# Nanobody variants against 5-carboxymethyl-2-hydroxymuconate Delta-isomerase

The starting design is a nanobody (VHH) that sits against its target, 5-carboxymethyl-2-hydroxymuconate Delta-isomerase from Rhodobacterales, using both its CDR loops and part of its framework. All structures and effects described here are computed predictions, and none has been checked by experiment.

Target sequence: MPHVLVEYSAPLEETHDIAGLFAHLFQAVKDTGVFPNPAAIKVRGVQSHHCVLGSEIQSLVHVTLRVMPGRDDETKASVTKAVLAALEEKLPDVGSLSVDIFDLEPATYAKRTI

Starting design: AVQLQASGGGFVQPGGSLRLSCAASGFTGSIYFMGWFRQAPGKEREFVSYIDYKDDDTYYEDSVKGRFTISRDNSKNTVYLQMNSLRAEDTATYYCAALIRSSTTKTLKLYWGQGTQVTVSS

Predicted starting complex, target first:
Amino acid sequence: MPHVLVEYSAPLEETHDIAGLFAHLFQAVKDTGVFPNPAAIKVRGVQSHHCVLGSEIQSLVHVTLRVMPGRDDETKASVTKAVLAALEEKLPDVGSLSVDIFDLEPATYAKRTI
Amino acid sequence: AVQLQASGGGFVQPGGSLRLSCAASGFTGSIYFMGWFRQAPGKEREFVSYIDYKDDDTYYEDSVKGRFTISRDNSKNTVYLQMNSLRAEDTATYYCAALIRSSTTKTLKLYWGQGTQVTVSS
């Protein structure tokens, strides 16, 4: 089930609609068609209070998706591309936007939802 | 080659009904999920409904719950979308999608059909 972790420069909380961004990312992940159970999509974020980038604009957002294994690279790339596009739409002025995706190990994953 | 053949679109007045069907062929493996997406002119493609082939659990976009019903024929690789109480905002090209595990590569891949047009207008 996809866990979507959004790491973002803390000043963006004051300059952008971060709650709206998370809702937008949830919809983008759902609309990929790769994750057929929308109830399993979890989007959450953490602020980075100190950032130093090698580039000029000193703000970033990095999204990590953790998914169950089995999908091919083309399918996983379609997800990261869609999430990056969703970030660009809401955050055209942020210095660095990046997305990666990792397969979970089913034998060591446990969960409980009510 | 995998093919998803969607049909059943057409023109209907508000409050009317349509039934879409989508048949999957050309693969050696198993379907995990099959369902429907739609794209209205000038808008992004959006999720409509899926059915899980493992347990027949169904999932719906909130705007279609109670109006649309997804089902499948257990003896065929075919899904149906029964669309009732249609509204002008349901006008879109409806695409069938399937997540299929290849028996050869053992990987899951998402496949898309060509789409069928649904137009709801008075």

Residues are numbered sequentially along each chain, not by an antibody scheme.

The site has two parts. The first, from target Lys30 to Pro38, runs out of a helix and through a loop. Here the binder's Phe33 (CDR1) rests on Pro36, Tyr50 (CDR2) covers Gly33 and Pro36, and Tyr59 (CDR2) lies against Asn37 and Pro38. From the framework, Phe37 meets target Asp31 and Gly33, Phe47 lies on Lys30 and makes a backbone hydrogen bond to Asp31, and Glu61 forms a salt bridge with Lys30.

The second part is the target loop from Gly70 to Asp72 and the helix after it. CDR3 engages this stretch through Leu108 and Lys109, while the binder's Leu110 reaches back to target Gly33.

Each candidate is made from the best design so far, called the reference, and compared with it.

## 1. Y50W/K109N

This pair of mutations, in CDR2 and CDR3, is predicted to be damaging. In the reference, the binder's Tyr50 hydrogen-bonds to the backbone of target Gly33, and its Lys109 lies on target Asp72 and forms a salt bridge with Glu74. Tryptophan is bulkier than tyrosine and lacks the hydroxyl, while asparagine is short and uncharged. The candidate cannot be placed reliably on the target, and either mutation could be responsible.

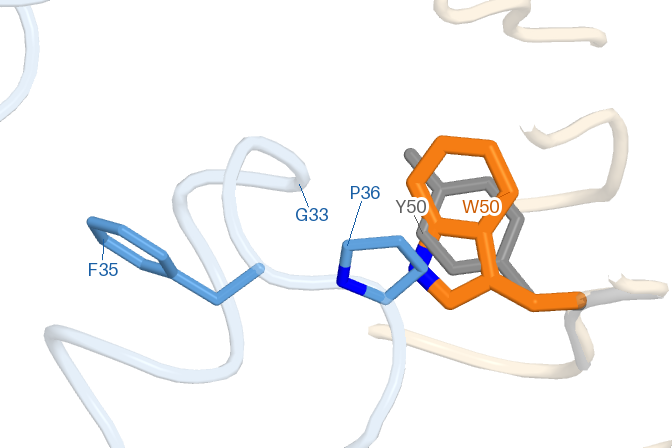
Y50W laid onto the reference pose, with the old side chain in gray, the new one in orange, and target Gly33, Phe35 and Pro36 in blue. Here and below, any dashes link polar atoms that lie close in one sampled model; the text follows the consensus of the predictions, so the two can differ.

## 2. S102N

With S102N in CDR3, predicted binding is weaker. The binder's Ser102 has no lasting contact with the target, yet with asparagine in its place the binding pose becomes uncertain. The contacts do not explain this result, and the starting design remains the reference.

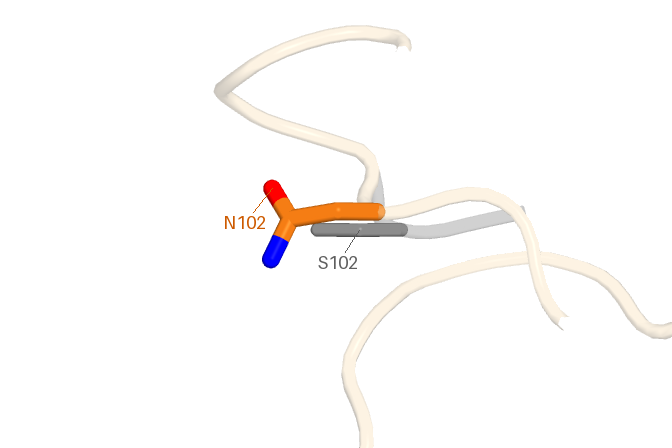
S102N in the binder, with no target residue near enough to be drawn.

## 3. F33M

The F33M candidate is predicted to bind more weakly. The binder's Phe33 rests on target Pro36, and aromatic faces generally pair well with proline rings. Methionine is also hydrophobic, but it is flexible and has no flat face. No dependable pose emerges for this candidate, so the value of the ring is an inference from the reference structure.

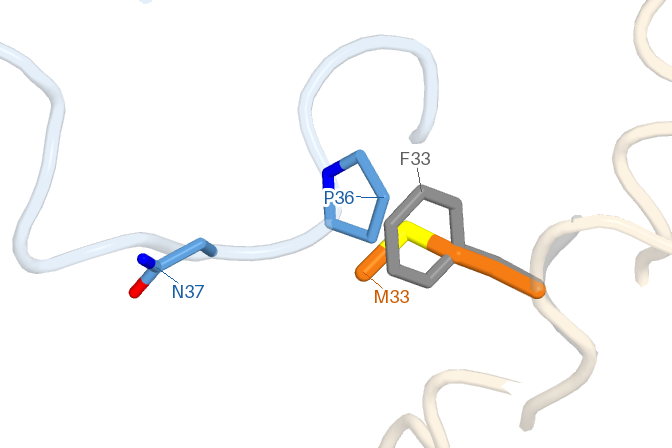
F33M overlaid on the reference pose, beside target Pro36 and Asn37.

## 4. Y50F

Y50F, which removes only a hydroxyl group from the binder, is predicted to be harmful. Phenylalanine keeps the ring that covers target Gly33 and Pro36, but it cannot hydrogen-bond to the Gly33 backbone, and the candidate has no well-defined position on the target. Because the change is so small, it suggests that this hydrogen bond helps to fix CDR2 in place.

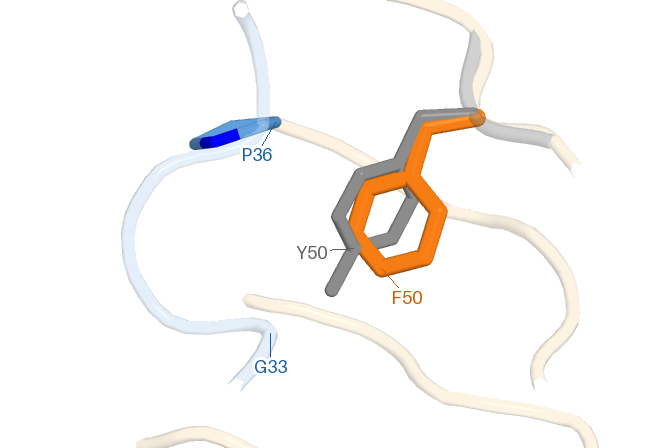
Y50F superimposed on the reference pose, with target Gly33 and Pro36.

## 5. Y59M

Predicted binding is weaker with Y59M. In the reference, the binder's Tyr59 spreads across target Asn37 and Pro38, where the loop enters a helix. The methionine version gives no trustworthy arrangement from which to read new contacts. A narrow, mobile side chain probably covers this surface less well than a broad ring does.

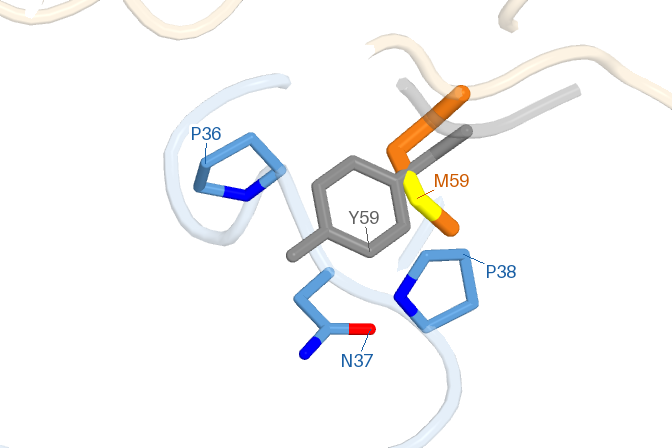
Y59M next to target Pro36, Asn37 and Pro38.

## 6. L108R/K109H

Changing these neighbouring CDR3 residues together is predicted to be damaging. The binder's Leu108 hydrogen-bonds, backbone to backbone, with target Gly70 and Asp72, and lies against Gly70 and Arg71. Arginine would bring a positive charge close to that of target Arg71. Histidine at binder position 109, shorter than lysine and mostly neutral, is unlikely to keep the salt bridge with target Glu74. The pose is unresolved, and the two effects cannot be separated.

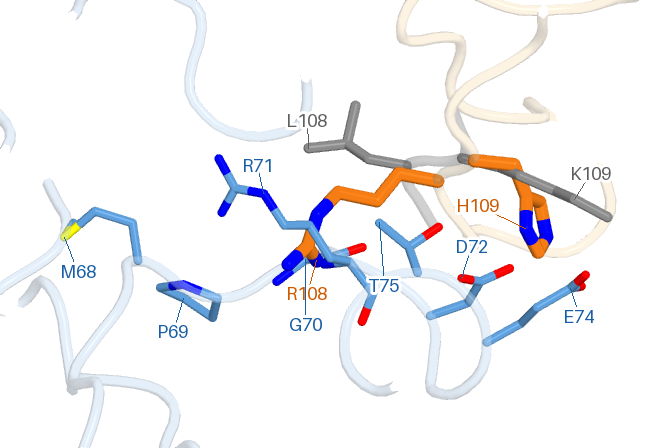
L108R/K109H laid onto the reference pose, among target residues including Gly70, Arg71, Asp72 and Glu74.

## 7. Y50D

The Y50D candidate is predicted to bind more weakly. Aspartate has no ring to set against target Gly33 and Pro36, and it is probably too short to reach the Gly33 backbone. It also adds a charge beside a largely nonpolar patch. The candidate finds no reliable placement. Taken with Y50F, this suggests that neither a ring nor a polar group alone can stand in for tyrosine.

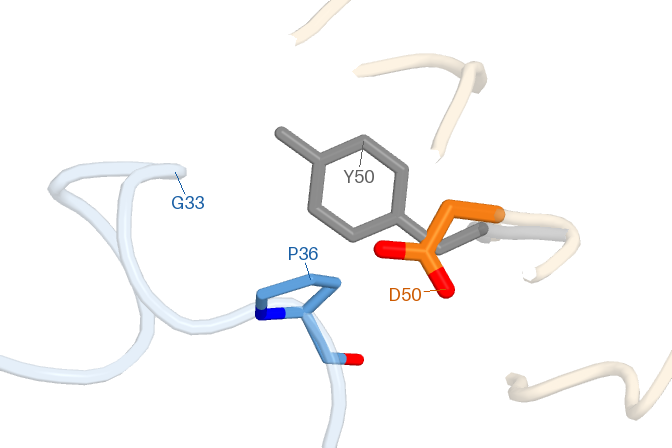
Y50D overlaid on the reference pose, facing target Gly33 and Pro36.

## 8. T107L

T107L in CDR3 is predicted to be highly advantageous. The binder's Thr107 only grazes target Gly70 and Asp72, whereas leucine settles against Asp72. Its longer, nonpolar side chain plausibly fills space that threonine leaves open, right beside the backbone pairing made by the binder's Leu108. This candidate becomes the reference, and T107L is carried forward.

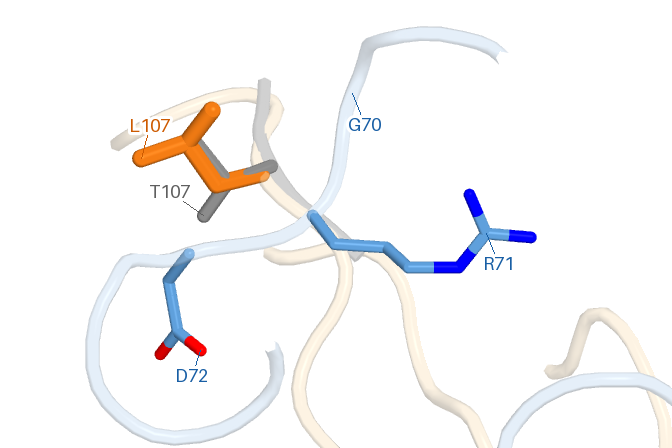
T107L beside target Gly70, Arg71 and Asp72.

## 9. L110F

Predicted binding is much weaker with L110F. In the new reference, the binder's Leu110 sits against target Gly33 and makes a backbone hydrogen bond to Thr75, so it links the two parts of the site. With phenylalanine, the complex has no convincing geometry. A larger, rigid ring may not fit this junction without displacing the CDR3 backbone.

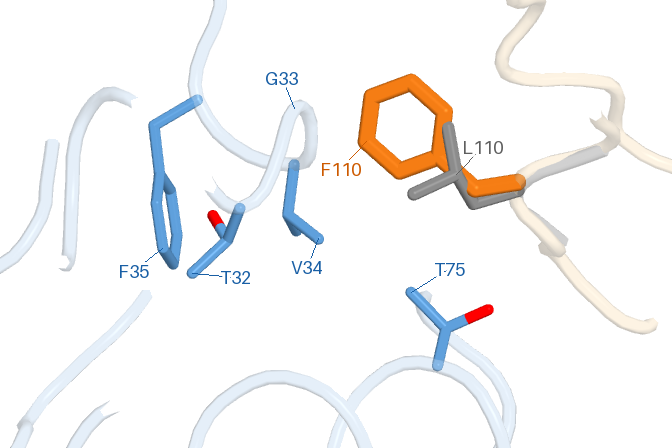
L110F laid onto the reference pose, with target Thr32 to Phe35 and Thr75.

## 10. K109R/L110N

This double mutation is predicted to be very harmful. Arginine keeps the charge that the binder's Lys109 offers to target Glu74, although in a larger group of different shape. Asparagine puts a polar amide where the binder's Leu110 presents a hydrocarbon surface to target Gly33. Loss of that nonpolar contact is a plausible cause, but the pose is uncertain and neither mutation is tested alone.

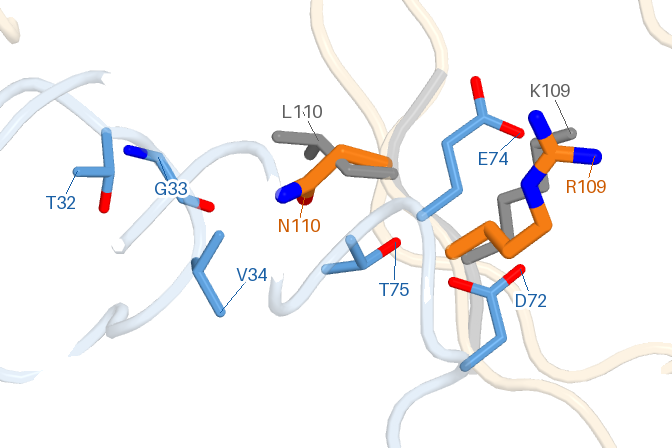
K109R/L110N superimposed on the reference pose, near target residues including Gly33, Asp72, Glu74 and Thr75.

## 11. L108V

The L108V candidate is predicted to bind far more weakly. In the reference, the binder's Leu108 leans on target Arg71 while its backbone pairs with Gly70 and Asp72. Valine could in principle make the same hydrogen bonds, but the candidate cannot be positioned with any certainty. Being shorter and branched next to the backbone, valine may lose the contact with target Arg71 or alter the local shape of CDR3.

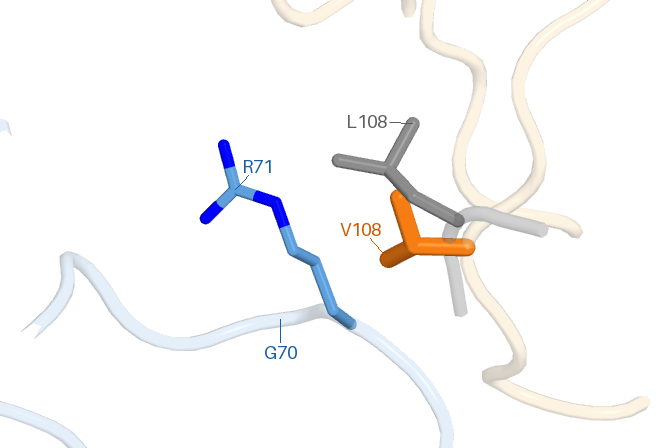
L108V alongside target Gly70 and Arg71.

## 12. Y53W/S102N

Together, Y53W in CDR2 and S102N in CDR3 are predicted to be helpful. Neither binder position keeps a steady contact with the target before or after the change, so the contacts offer no explanation. S102N alone is predicted to be harmful in the starting design, but the background now differs, and the gain cannot be assigned to either mutation. Both are carried forward with T107L in the new reference.

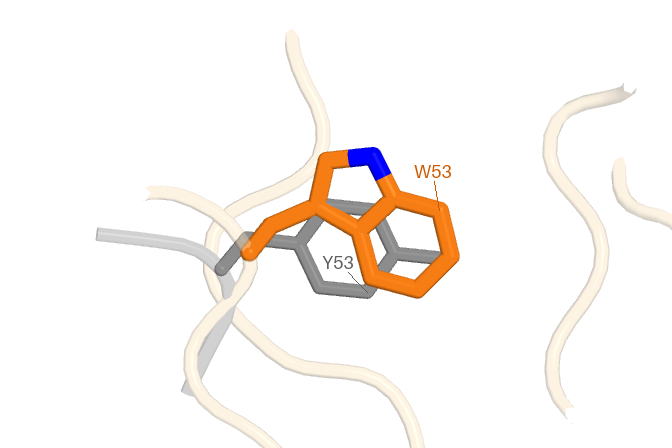
Y53W in the binder, with no target residue close enough to appear.

## 13. Y59V

Y59V is predicted to be severely damaging. In the current reference, the binder's Tyr59 lies over target Pro36 and Asn37. Valine has much less reach, and no settled pose is found for it. As with methionine at this position, the likely lesson is that hydrophobic character cannot replace the broad tyrosine side chain.

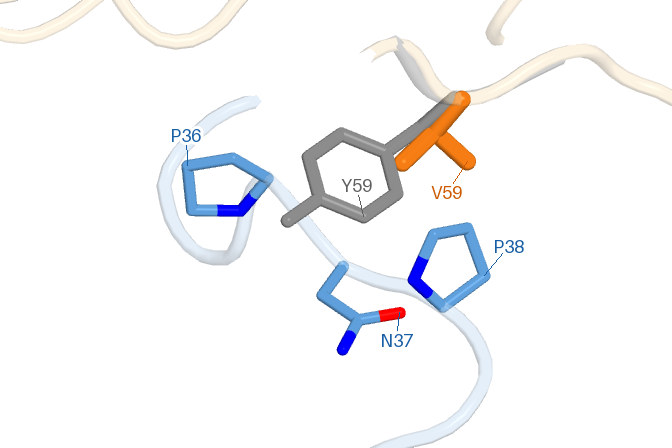
Y59V overlaid on the reference pose, with target Pro36, Asn37 and Pro38.

## 14. L107N

With L107N, predicted binding is far weaker. The binder's Leu107 lies along target Gly70, Arg71 and Asp72 in this reference, while the asparagine candidate has no reliable binding mode. Asparagine is close to leucine in size but polar, as the original threonine is. This points to a preference for nonpolar bulk here: even a charged target loop has backbone and methylene groups for leucine to rest on.

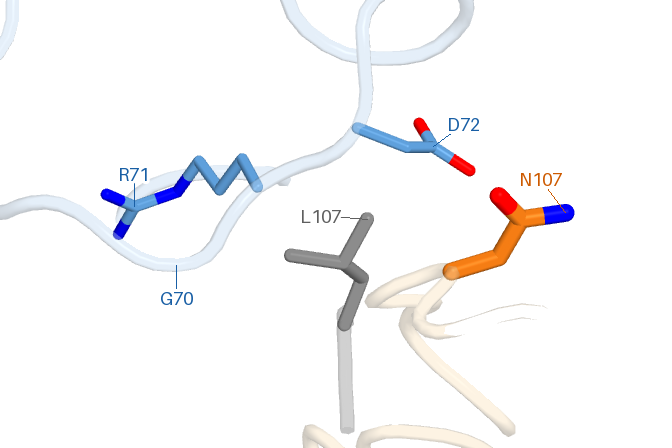
L107N next to target Gly70, Arg71 and Asp72.

## 15. Y32L

Y32L in CDR1 is predicted to be tolerated, leaving the design about level with the reference. Neither tyrosine nor leucine at this binder position touches the target consistently. Elsewhere, the binder's Leu99 gains a contact with target Val34 and its Leu107 loses one with target Gly70, shifts that may offset each other. The mutation is not carried forward.

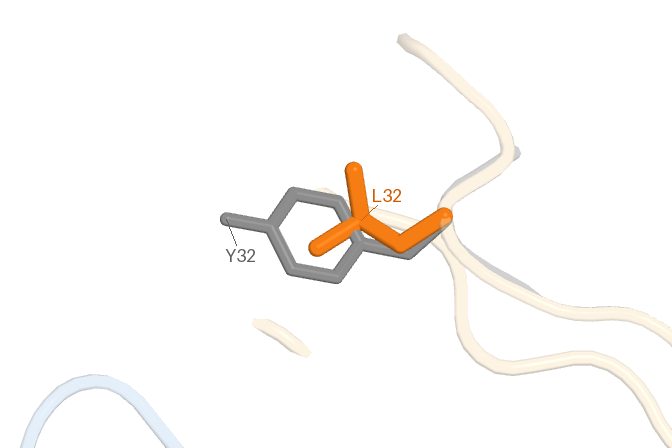
Y32L in the binder, with no target residue within drawing range.

## 16. F33Y

The F33Y candidate is predicted to bind more tightly. Tyrosine at binder position 33 rests on target Pro36 as phenylalanine does, keeping the aromatic face that methionine lacks. The added hydroxyl makes no identified hydrogen bond to the target, so the contacts do not account for the gain. The mutation is kept.

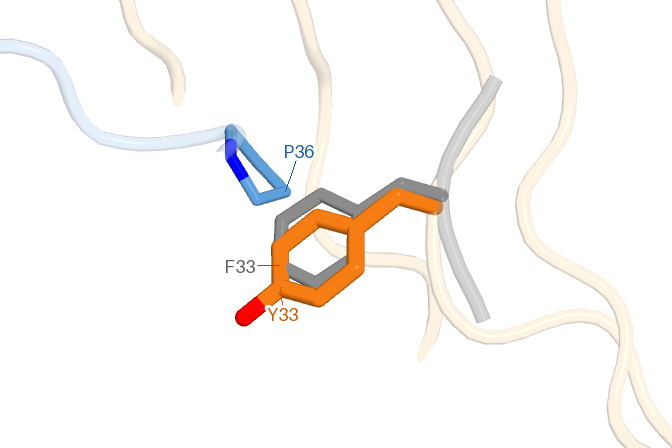
F33Y against target Pro36.

## The final design

The best design overall is candidate 16, which carries F33Y/Y53W/S102N/T107L. It is predicted to bind much more tightly than the starting design, and its interface is modelled with confidence.

Final design: AVQLQASGGGFVQPGGSLRLSCAASGFTGSIYYMGWFRQAPGKEREFVSYIDWKDDDTYYEDSVKGRFTISRDNSKNTVYLQMNSLRAEDTATYYCAALIRNSTTKLLKLYWGQGTQVTVSS

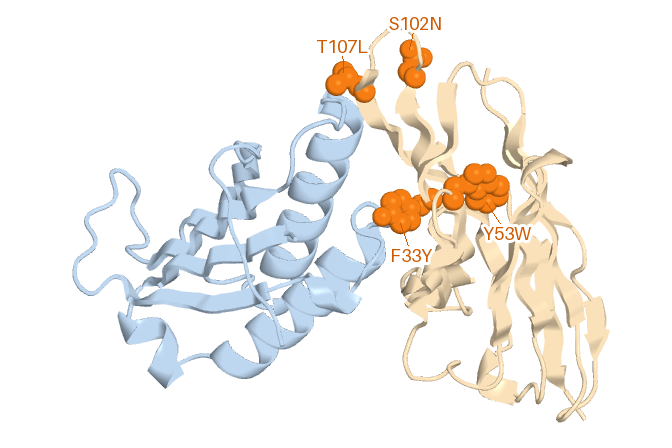
The whole final complex, with the target in pale blue, the binder in pale orange, and the side chains that differ from the start as orange spheres.

## What this target wants from a binder

Around target Gly33 to Pro38, the predictions favor aromatic side chains at binder positions 33, 50 and 59, with tyrosine the best of those tried at each. All three meet target Pro36 in the final model, as does the binder's Leu99, and Tyr50 appears to need its hydroxyl for the Gly33 backbone. Framework Phe37, Phe47 and Glu61 hold the region around target Lys30 and Asp31, although no candidate varies them.

Along target Gly70 to Thr75, the predictions favor leucine at binder positions 107, 108 and 110. Leu107 covers the target loop and gives the largest predicted gain, Leu108 pairs with that loop's backbone, and Leu110 bridges target Gly33 and Thr75. The binder's Lys109 forms salt bridges with target Asp72 and Glu74 in the final model, so a positive charge seems to suit it, though it is never changed alone.

The predictions argue against replacing the binder's rings at 33, 50 and 59 with flexible or short side chains, removing the Tyr50 hydroxyl, or putting a polar residue at 107. Even hydrophobic swaps, valine at 108 or phenylalanine at 110, are predicted to be very harmful, which suggests that shape matters in CDR3 as well as nonpolar character.